Acidic loops and greasy patches: a nanobody against the ACT domain-containing protein ACR

The target is ACR, an ACT domain-containing protein from the malvids, and the sequence used here may be a single domain of it. ACT domains are small regulatory modules, many of which bind amino acids. Both the structures and the outcomes described below are computed predictions, and no experiment has tested them.

The target chain reads: MYAYFCCRVVIDNNACEDATVIQVDSVNKHGILLEVVQVLTDMNLTITKAYISFDGGWFMVVYNVVDNDGNKIRDKEVMDYIQSES

The binder is a nanobody, numbered sequentially along the chain shown, and its starting sequence reads: QVQLQESGGGLVQPGGSLRLSCAASGLTDSILLEGWFRQAPGKEREFVAMIMLQINIPDYADSVKGRFTISRDNGKNTVYLQMDSLKPEDTAVYYCAALDYDDDDDDYDDLYDSWGQGTQVTVSS

Computed backbone of the complex, before any changes:
């Protein structure tokens, strides 16, 4: 399966004091609203804030995410998995 | 397809409250996103609020933050907009809109697939 319509995912631990910020850009609106959320939930991560926008055929969602303890995502393997599975 | 019906509009004095309802019918199993928009006469339609239904996360326009609350009925196809501390500038026709997950219908340039016909809110002394 080609990934040329796939999501662009940016994970940033410096953008928010209390949460990991995950920005997802895609032409696939169900992917950024459904599949990305499923990946985060499967890893026992909690979305605390979200917004979505649409610009020129591209959907962008910004998620603020914390782990079960309310902390930023610290585990690099978790972050790599989120980026690879989205 | 999903059909949306707004209700709860009416006439209210400044400082009053109204609760709008958006009832969804049809093939509603996969509504992902619900939003509220409003349009005053002679103005463009503007965003008011939205909620991501999977995770129950809302967002609001700056002009309504702290006064309006979007919510949903658990297990129901109804989303509410609670409007408190109403002002004359909130006077408009309020529309609800929904994004439904359906691979066949979502290849166009709009975020929302379905729109209601609107309900009038008038805030006047």
């Amino acid at each position: 399966m080609y990934a040329y319509f796939c999501c662009r995912v940016v994970i940033d631990n410096n953008a928010c004091e209390d949460a990991t910020v995950i920005q997802v850009d895609s032409v696939n609106k169900h992917g950024i609203l459904l599949e990305v959320v499923q990946v985060l939930t499967d890893m026992n991560l909690t979305i605390t804030k979200a917004y979505i926008s649409f610009d020129g055929g591209w959907f962008m969602v910004v998620y603020n995410v914390v782990d079960n303890d309310g902390n930023k995502i610290r585990d690099k393997e978790v972050m790599d998995y989120i980026q690879s599975e989205s | 397809q999903v059909q949306l019906q707004e209700s709860g509009g009416g006439l209210v004095q400044p400082g009053g409250s109204l609760r709008l309802s958006c009832a969804a019918s049809g093939l509603t199993d996969s509504i992902l996103l619900e939003g509220w928009f409003r349009q005053a006469p002679g103005k463009e339609r503007e965003f008011v609020a939205m909620i991501m239904l999977q995770i129950n996360i809302p967002d609001y326009a700056d002009s309504v933050k702290g006064r309006f609350t979007i919510s949903r009925d658990n297990g129901k196809n109804t989303v509410y907009l609670q409007m408190d501390s109403l002002k004359p500038e909130d006077t408009a026709v309020y529309y609800c809109a929904a994004l439904d997950y359906d691979d066949d219908d979502d290849d166009y340039d709009d975020l929302y697939d379905s729109w209601g016909q609107g309900t009038q809110v008038t805030v006047s002394s």

In the starting model, the nanobody lies across a helical stretch of the target (Lys29 to Leu34) and neighbouring strand residues (Ile47 to Ile52, Phe59 and Tyr63). From its first loop, Leu32 rests on target His30. The second loop supplies mostly greasy side chains: Met50 meets Ile52, Met52 meets Leu33 and Tyr63, Ile55 meets Ile47, and Ile57 runs along Ile47 to Ala50. The third loop is rich in aspartate and gathers around target Lys29, where Asp113 forms a salt bridge, while Tyr101 covers His30 and Leu34 and Leu111 sits against Ile52 and Phe59. This design is the first template, the reference against which each trial is compared.

The first trial pairs two swaps, methionine 52 to phenylalanine and tyrosine 101 to aspartate. Affinity of the binder for the target following this pair, with the starting design as reference, is predicted to increase by a large margin, and the double variant becomes the template. Met52 touches target Leu33 and Tyr63; Phe52 keeps Leu33 and adds Ala50, Tyr51 and Ile52. Tyr101 packs against His30 and Leu34, whereas Asp101 stays on His30 and hydrogen-bonds to it. A flat aromatic ring on a greasy patch and an acid beside a histidine are both plausible gains, but the trial does not separate them.

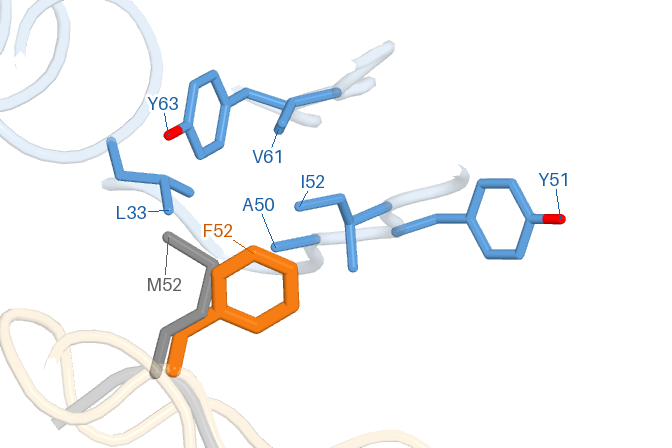
Close-up of methionine 52 to phenylalanine, with the old side chain in gray, the new one in orange and target residues Leu33, Ala50, Tyr51, Ile52, Val61 and Tyr63 in blue. Only one of the repeated predictions is pictured each time, with dashes for its possible hydrogen bonds; the discussion ignores those that don't recur across predictions.

The next trial combines aspartate 106 to isoleucine with tyrosine 108 to proline. The double variant is predicted to lose much of its affinity, so the template stands. Residue 106 has no steady contact with the target in either form. Tyr108 lies against target Gly57, while Pro108 only grazes Phe54 and Phe59. The loss of the tyrosine's broad ring may contribute, though the pair leaves the blame undivided.

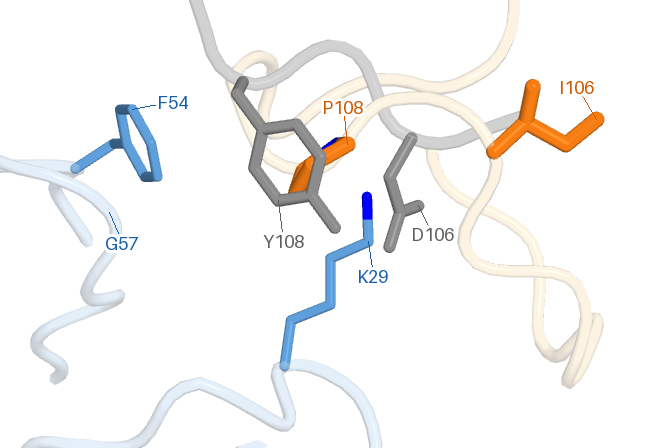
Close-up of tyrosine 108 to proline and aspartate 106 to isoleucine, with target residues Lys29, Phe54 and Gly57.

The following trial joins proline 58 to glutamine with tyrosine 108 to proline. Here the two swaps are predicted to lower binding severely, and the template is kept. Residue 58 is clear of the target before and after. Pro108 again makes only a light touch, on Phe54 and Gly57, where Tyr108 had packed on Gly57. Elsewhere, the binder's Leu32 leaves Lys29 and its Gln54 leaves Leu34. The smaller side chain at 108 is again a likely factor, with the share due to residue 58 unknown.

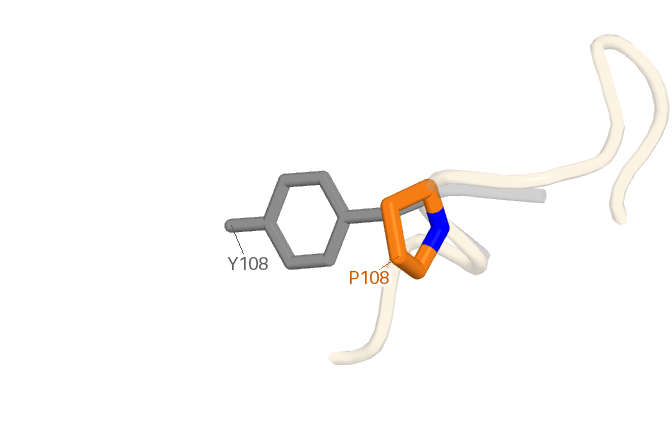
Close-up of tyrosine 108 to proline, with the old binder laid onto the new pose and no target residue close enough to be drawn.

The fourth trial sets aspartate 100 to leucine beside aspartate 106 to isoleucine. In simulations of the complex with the target, this variant is predicted to bind far less favorably than the template, which is retained. Asp100 offers a backbone hydrogen bond to target Lys29; Leu100 has no steady contact. Residue 106 again shows none in either form. Both swaps remove negative charge from a loop that faces a lysine, which probably hurts, but the trial cannot apportion the damage.

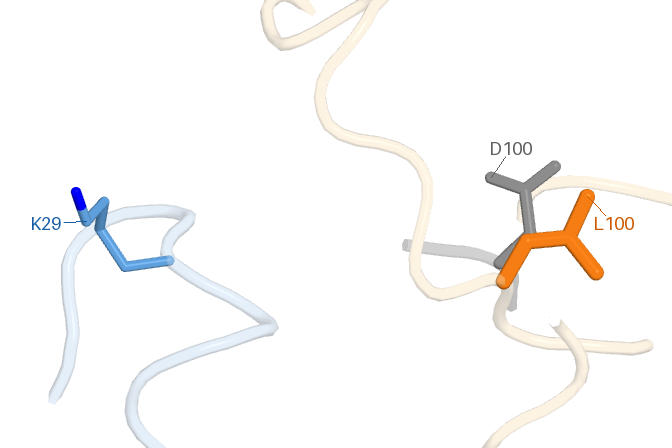
Close-up of aspartate 100 to leucine, with target residue Lys29.

The fifth trial makes a single swap, aspartate 109 to asparagine. One would expect this variant, compared with the template, to bind the target about as tightly, and the template is left unchanged. Asp109 makes only a glancing contact with target Phe54, and Asn109 does the same. The two side chains are close in size, and the charge that is lost seems to do little at this spot.

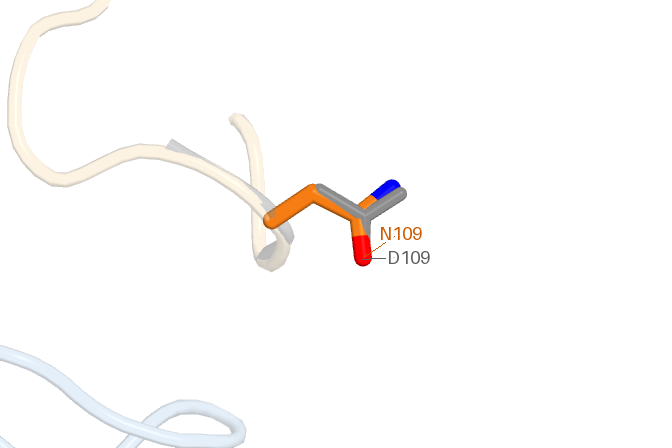
Close-up of aspartate 109 to asparagine, with no target residue close enough to be drawn.

The same asparagine returns in the sixth trial, now alongside glutamate 34 to aspartate. Due to this pair of swaps, the interaction is predicted to be badly undermined, and the template holds. Glu34 has no steady contact with the target, and the model finds no dependable placement for the variant, so the new contacts cannot be read. Since asparagine 109 alone is nearly neutral, suspicion falls on the shorter acid at 34, perhaps through the shape of the binder itself, although the contacts do not show how.

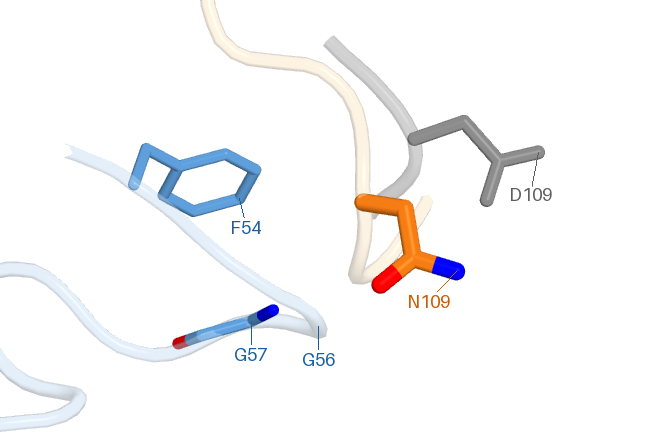
Close-up of aspartate 109 to asparagine, with the variant laid onto the earlier design's pose and target residues Phe54, Gly56 and Gly57.

The seventh trial combines phenylalanine 52 to serine with leucine 111 to proline. Affinity of the binder for the target following these swaps, with the template as reference, is predicted to decrease sharply; the template remains. Phe52 covers Leu33, Ala50, Tyr51 and Ile52 on the target, and Leu111 covers Ile52, Phe54 and Phe59. The variant has no trustworthy pose. Both swaps trim greasy surface from a greasy patch, a reasonable cause that cannot be assigned to either one.

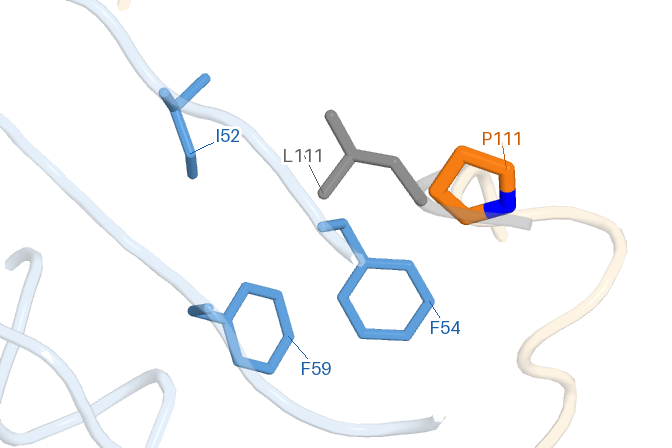
Close-up of leucine 111 to proline, with the variant laid onto the earlier design's pose and target residues Ile52, Phe54 and Phe59.

The eighth trial tests aspartate 100 to leucine by itself. The variant is predicted to lose a great deal of affinity, and the template is unchanged. Asp100 bonds through its backbone to target Lys29, and with Leu100 the model no longer places the binder reliably. This swap is therefore damaging without any partner. An uncharged, greasy side chain next to a lysine is a likely reason.

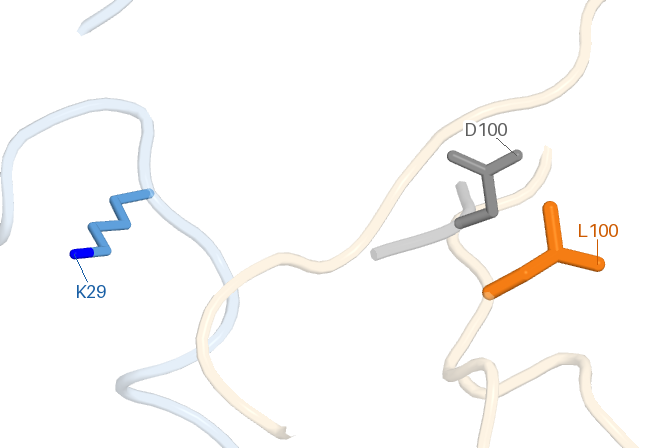
Close-up of aspartate 100 to leucine tested alone, with target residue Lys29.

The ninth trial isolates tyrosine 108 to proline. Here the swap is predicted to lower binding plainly, though less drastically than in the pairs that contained it, and the template stays. Tyr108 packs on target Gly57, while Pro108 merely brushes Phe54. Backbone bonding to Lys29 passes from Asp100 to Asp110, and Leu32 loses Lys29. The reduced contact surface at 108 fits the loss.

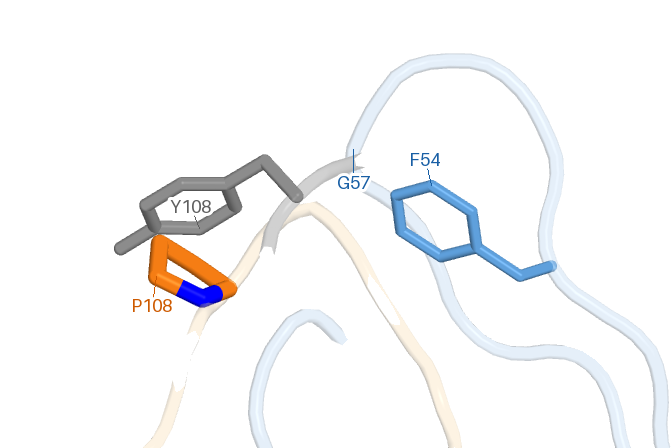
Close-up of tyrosine 108 to proline tested alone, with target residues Phe54 and Gly57.

The tenth trial pairs phenylalanine 52 to isoleucine with aspartate 109 to glutamate. In simulations of the complex, this variant is predicted to bind much less favorably than the template, which is kept. Phe52 spans four target residues, but Ile52 reaches only the target's own Ile52. Residue 109 grazes Phe54 in both forms. Isoleucine is greasy but lacks the aromatic ring's reach, which may explain the loss, with some doubt left by the second swap.

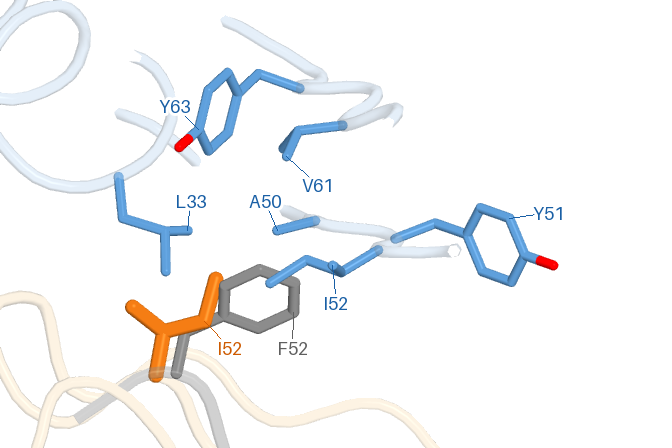
Close-up of phenylalanine 52 to isoleucine, with target residues Leu33, Ala50, Tyr51, Ile52, Val61 and Tyr63.

The eleventh trial joins leucine 32 to phenylalanine with tyrosine 108 to phenylalanine. One would expect this variant, compared with the template, to bind the target much more weakly, so the template is retained. Leu32 touches Lys29, Leu33 and Leu34; Phe32 gives up Lys29 and reaches Val37. Phe108 gains Lys29, Phe54 and Phe59 while keeping Gly57. The binder's Phe52, however, loses target Leu33. More contact at the swapped positions does not help here, and the contacts do not settle why.

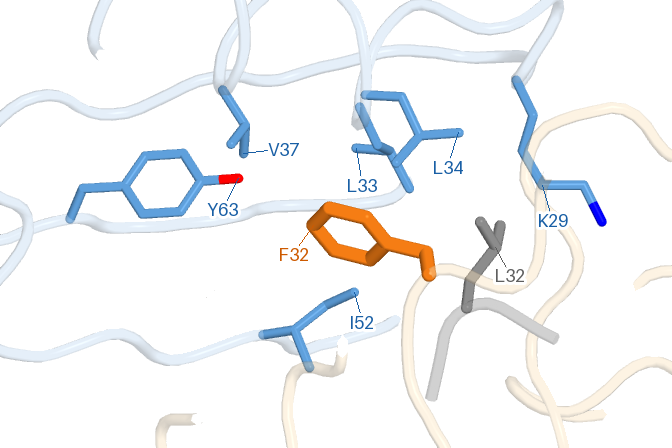
Close-up of leucine 32 to phenylalanine, with target residues Lys29, Leu33, Leu34, Val37, Ile52 and Tyr63.

The twelfth trial changes isoleucine 55 to tryptophan. Due to this swap, the interaction is predicted to be heavily undermined, and the template persists. Ile55 nestles against target Val37 and Ile47, whereas the variant has no reliable pose. Tryptophan is far bulkier, and the space here may be too small for it.

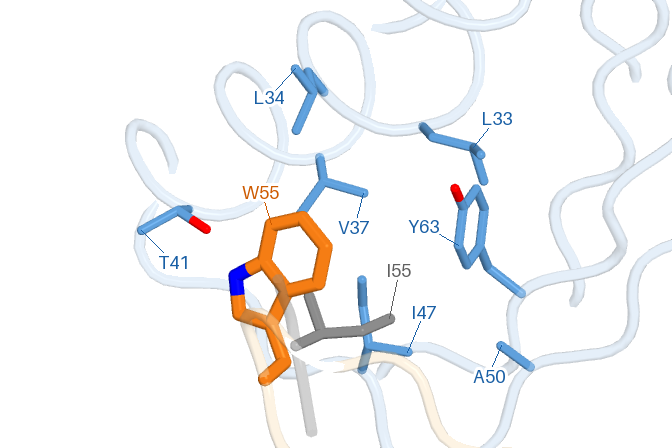
Close-up of isoleucine 55 to tryptophan, with target residues Leu33, Leu34, Val37, Thr41, Ile47, Ala50 and Tyr63.

The thirteenth trial changes leucine 53 to valine. Affinity of the binder for the target following this swap, with the template as reference, is predicted to increase, and the variant becomes the new template. Neither Leu53 nor Val53 has a steady contact with the target. The one recorded gain lies elsewhere, a backbone-to-backbone hydrogen bond between the binder's Tyr108 and target Gly57. How a smaller side chain at 53 would bring this about is not clear from the contacts.

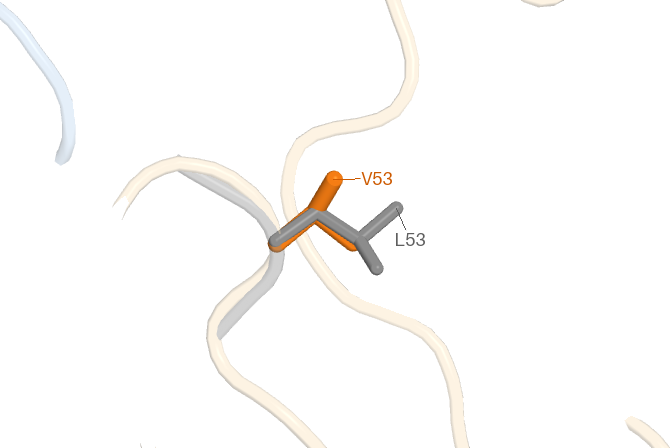
Close-up of leucine 53 to valine, with no target residue close enough to be drawn.

The fourteenth trial, built on the valine 53 template, pairs aspartate 100 to serine with aspartate 110 to glutamate. The variant is predicted to lose affinity, and the template stays in place. The backbone bond from residue 100 moves from Lys29 to His30, and Glu110 gains a backbone bond to Lys29 where Asp110 only skims Phe54. Asp101 loses its hydrogen bond to His30. Serine's lack of charge near the lysine may matter, but the swaps are not separated.

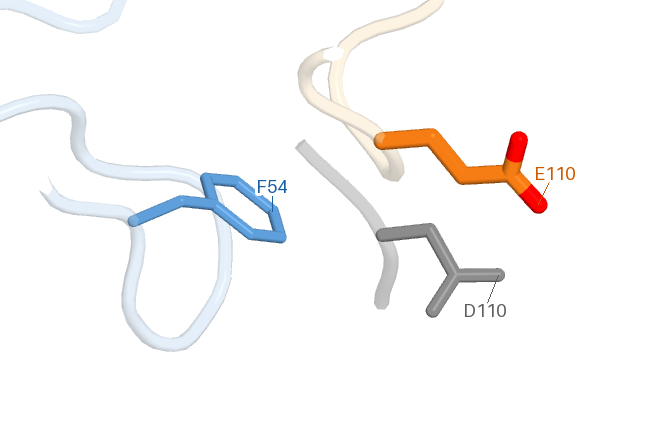
Close-up of aspartate 110 to glutamate, with target residue Phe54.

The fifteenth trial changes aspartate 101 to phenylalanine. Here the swap is predicted to lower binding greatly, and the template is kept. Asp101 hydrogen-bonds to target His30 and packs on it; Phe101 packs on His30 and Leu34 but cannot form that bond. This resembles the contact made by the original tyrosine. The loss of a charged, polar partner for the histidine is the likely reason.

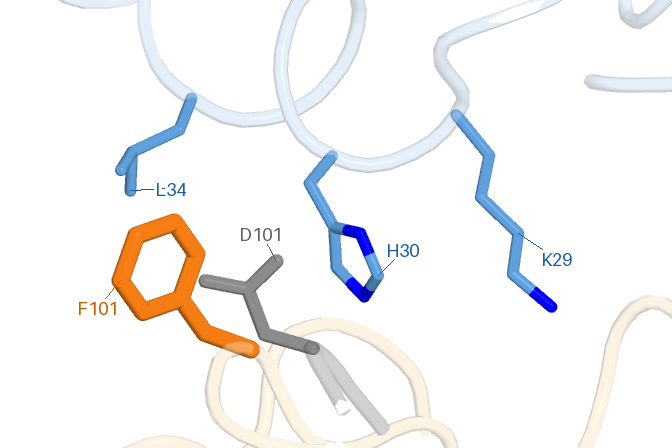
Close-up of aspartate 101 to phenylalanine, with target residues Lys29, His30 and Leu34.

The sixteenth trial combines phenylalanine 52 to serine with isoleucine 57 to leucine. In simulations of the complex, this variant is predicted to bind far less favorably than the template, which again remains. Phe52 and Ile57 together line target residues from Leu33 to Ile52, and the variant has no pose to trust. Small, polar serine is a poor match for the greasy patch, while the effect of leucine 57 stays hidden.

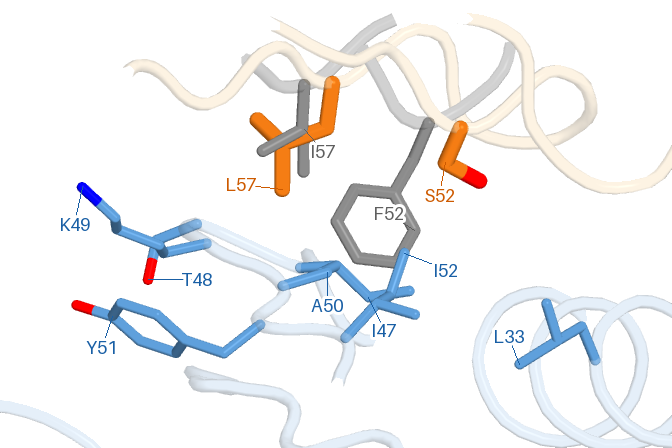
Close-up of isoleucine 57 to leucine and phenylalanine 52 to serine, with target residues Leu33, Ile47, Thr48, Lys49, Ala50, Tyr51 and Ile52.

The seventeenth trial sets aspartate 59 to glycine beside leucine 99 to phenylalanine. One would expect this variant, compared with the template, to bind the target far more weakly, and the template is not replaced. Asp59 only skims Ala50 and Tyr51, and Leu99 packs on Lys29. The variant's placement is unreliable. A bulkier residue at 99 or a lost acid at 59 could be at fault, and nothing here decides between them.

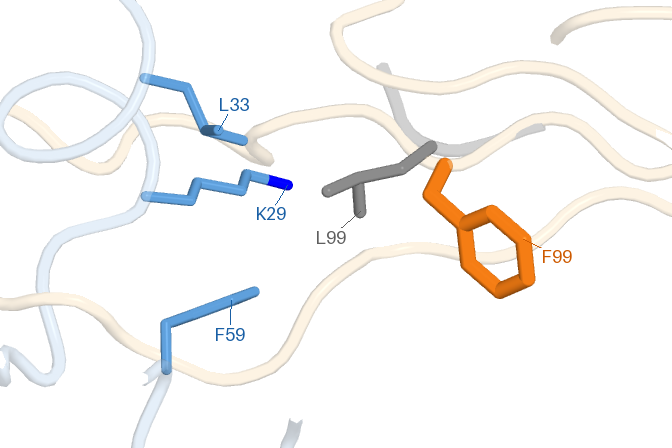
Close-up of leucine 99 to phenylalanine, with the variant laid onto the earlier design's pose and target residues Lys29, Leu33 and Phe59.

The best design overall is the valine 53 template, which carries phenylalanine 52, valine 53 and aspartate 101 and is predicted to bind far better than the starting design. Its sequence reads: QVQLQESGGGLVQPGGSLRLSCAASGLTDSILLEGWFRQAPGKEREFVAMIFVQINIPDYADSVKGRFTISRDNGKNTVYLQMDSLKPEDTAVYYCAALDDDDDDDDYDDLYDSWGQGTQVTVSS

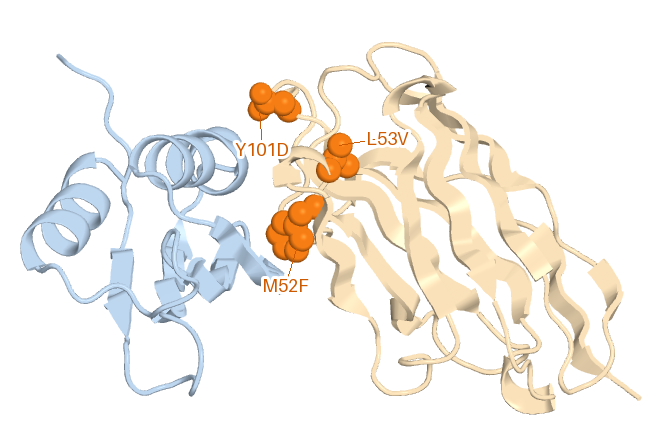
The whole final complex, with the target in pale blue, the binder in pale orange and the side chains that differ from the start as orange spheres.

Taken together, the predictions favor a binder that matches two kinds of surface on this target. The first is greasy, formed by Leu33, Leu34, Val37, Ile47 and Ala50 to Ile52, with Phe54 and Phe59 nearby. Position 52 appears to want a broad aromatic: every variant that replaces phenylalanine there falls far behind, though always with a second swap present. Position 55 favors a compact greasy residue and does not tolerate tryptophan. Isoleucine 57, leucine 111 and leucine 32 make similar contacts and are best kept, although each was changed only in company.

The second surface is the polar end of the helical stretch, Lys29 and His30. Aspartate is favored at 100, where leucine alone is very costly, and at 101, where phenylalanine alone is equally unwelcome. Asp106 forms a salt bridge with Lys29 in the final model, so its charge is worth keeping, though its own effect was never isolated. Tyrosine is favored at 108: proline alone weakens the prediction, and phenylalanine fares badly in its one pairing. Position 109 tolerates asparagine, and valine helps at 53 for reasons that remain open. The predictions advise against removing acids near Lys29, placing small or polar residues on the greasy patch, and assuming that a larger side chain with more contacts must bind better.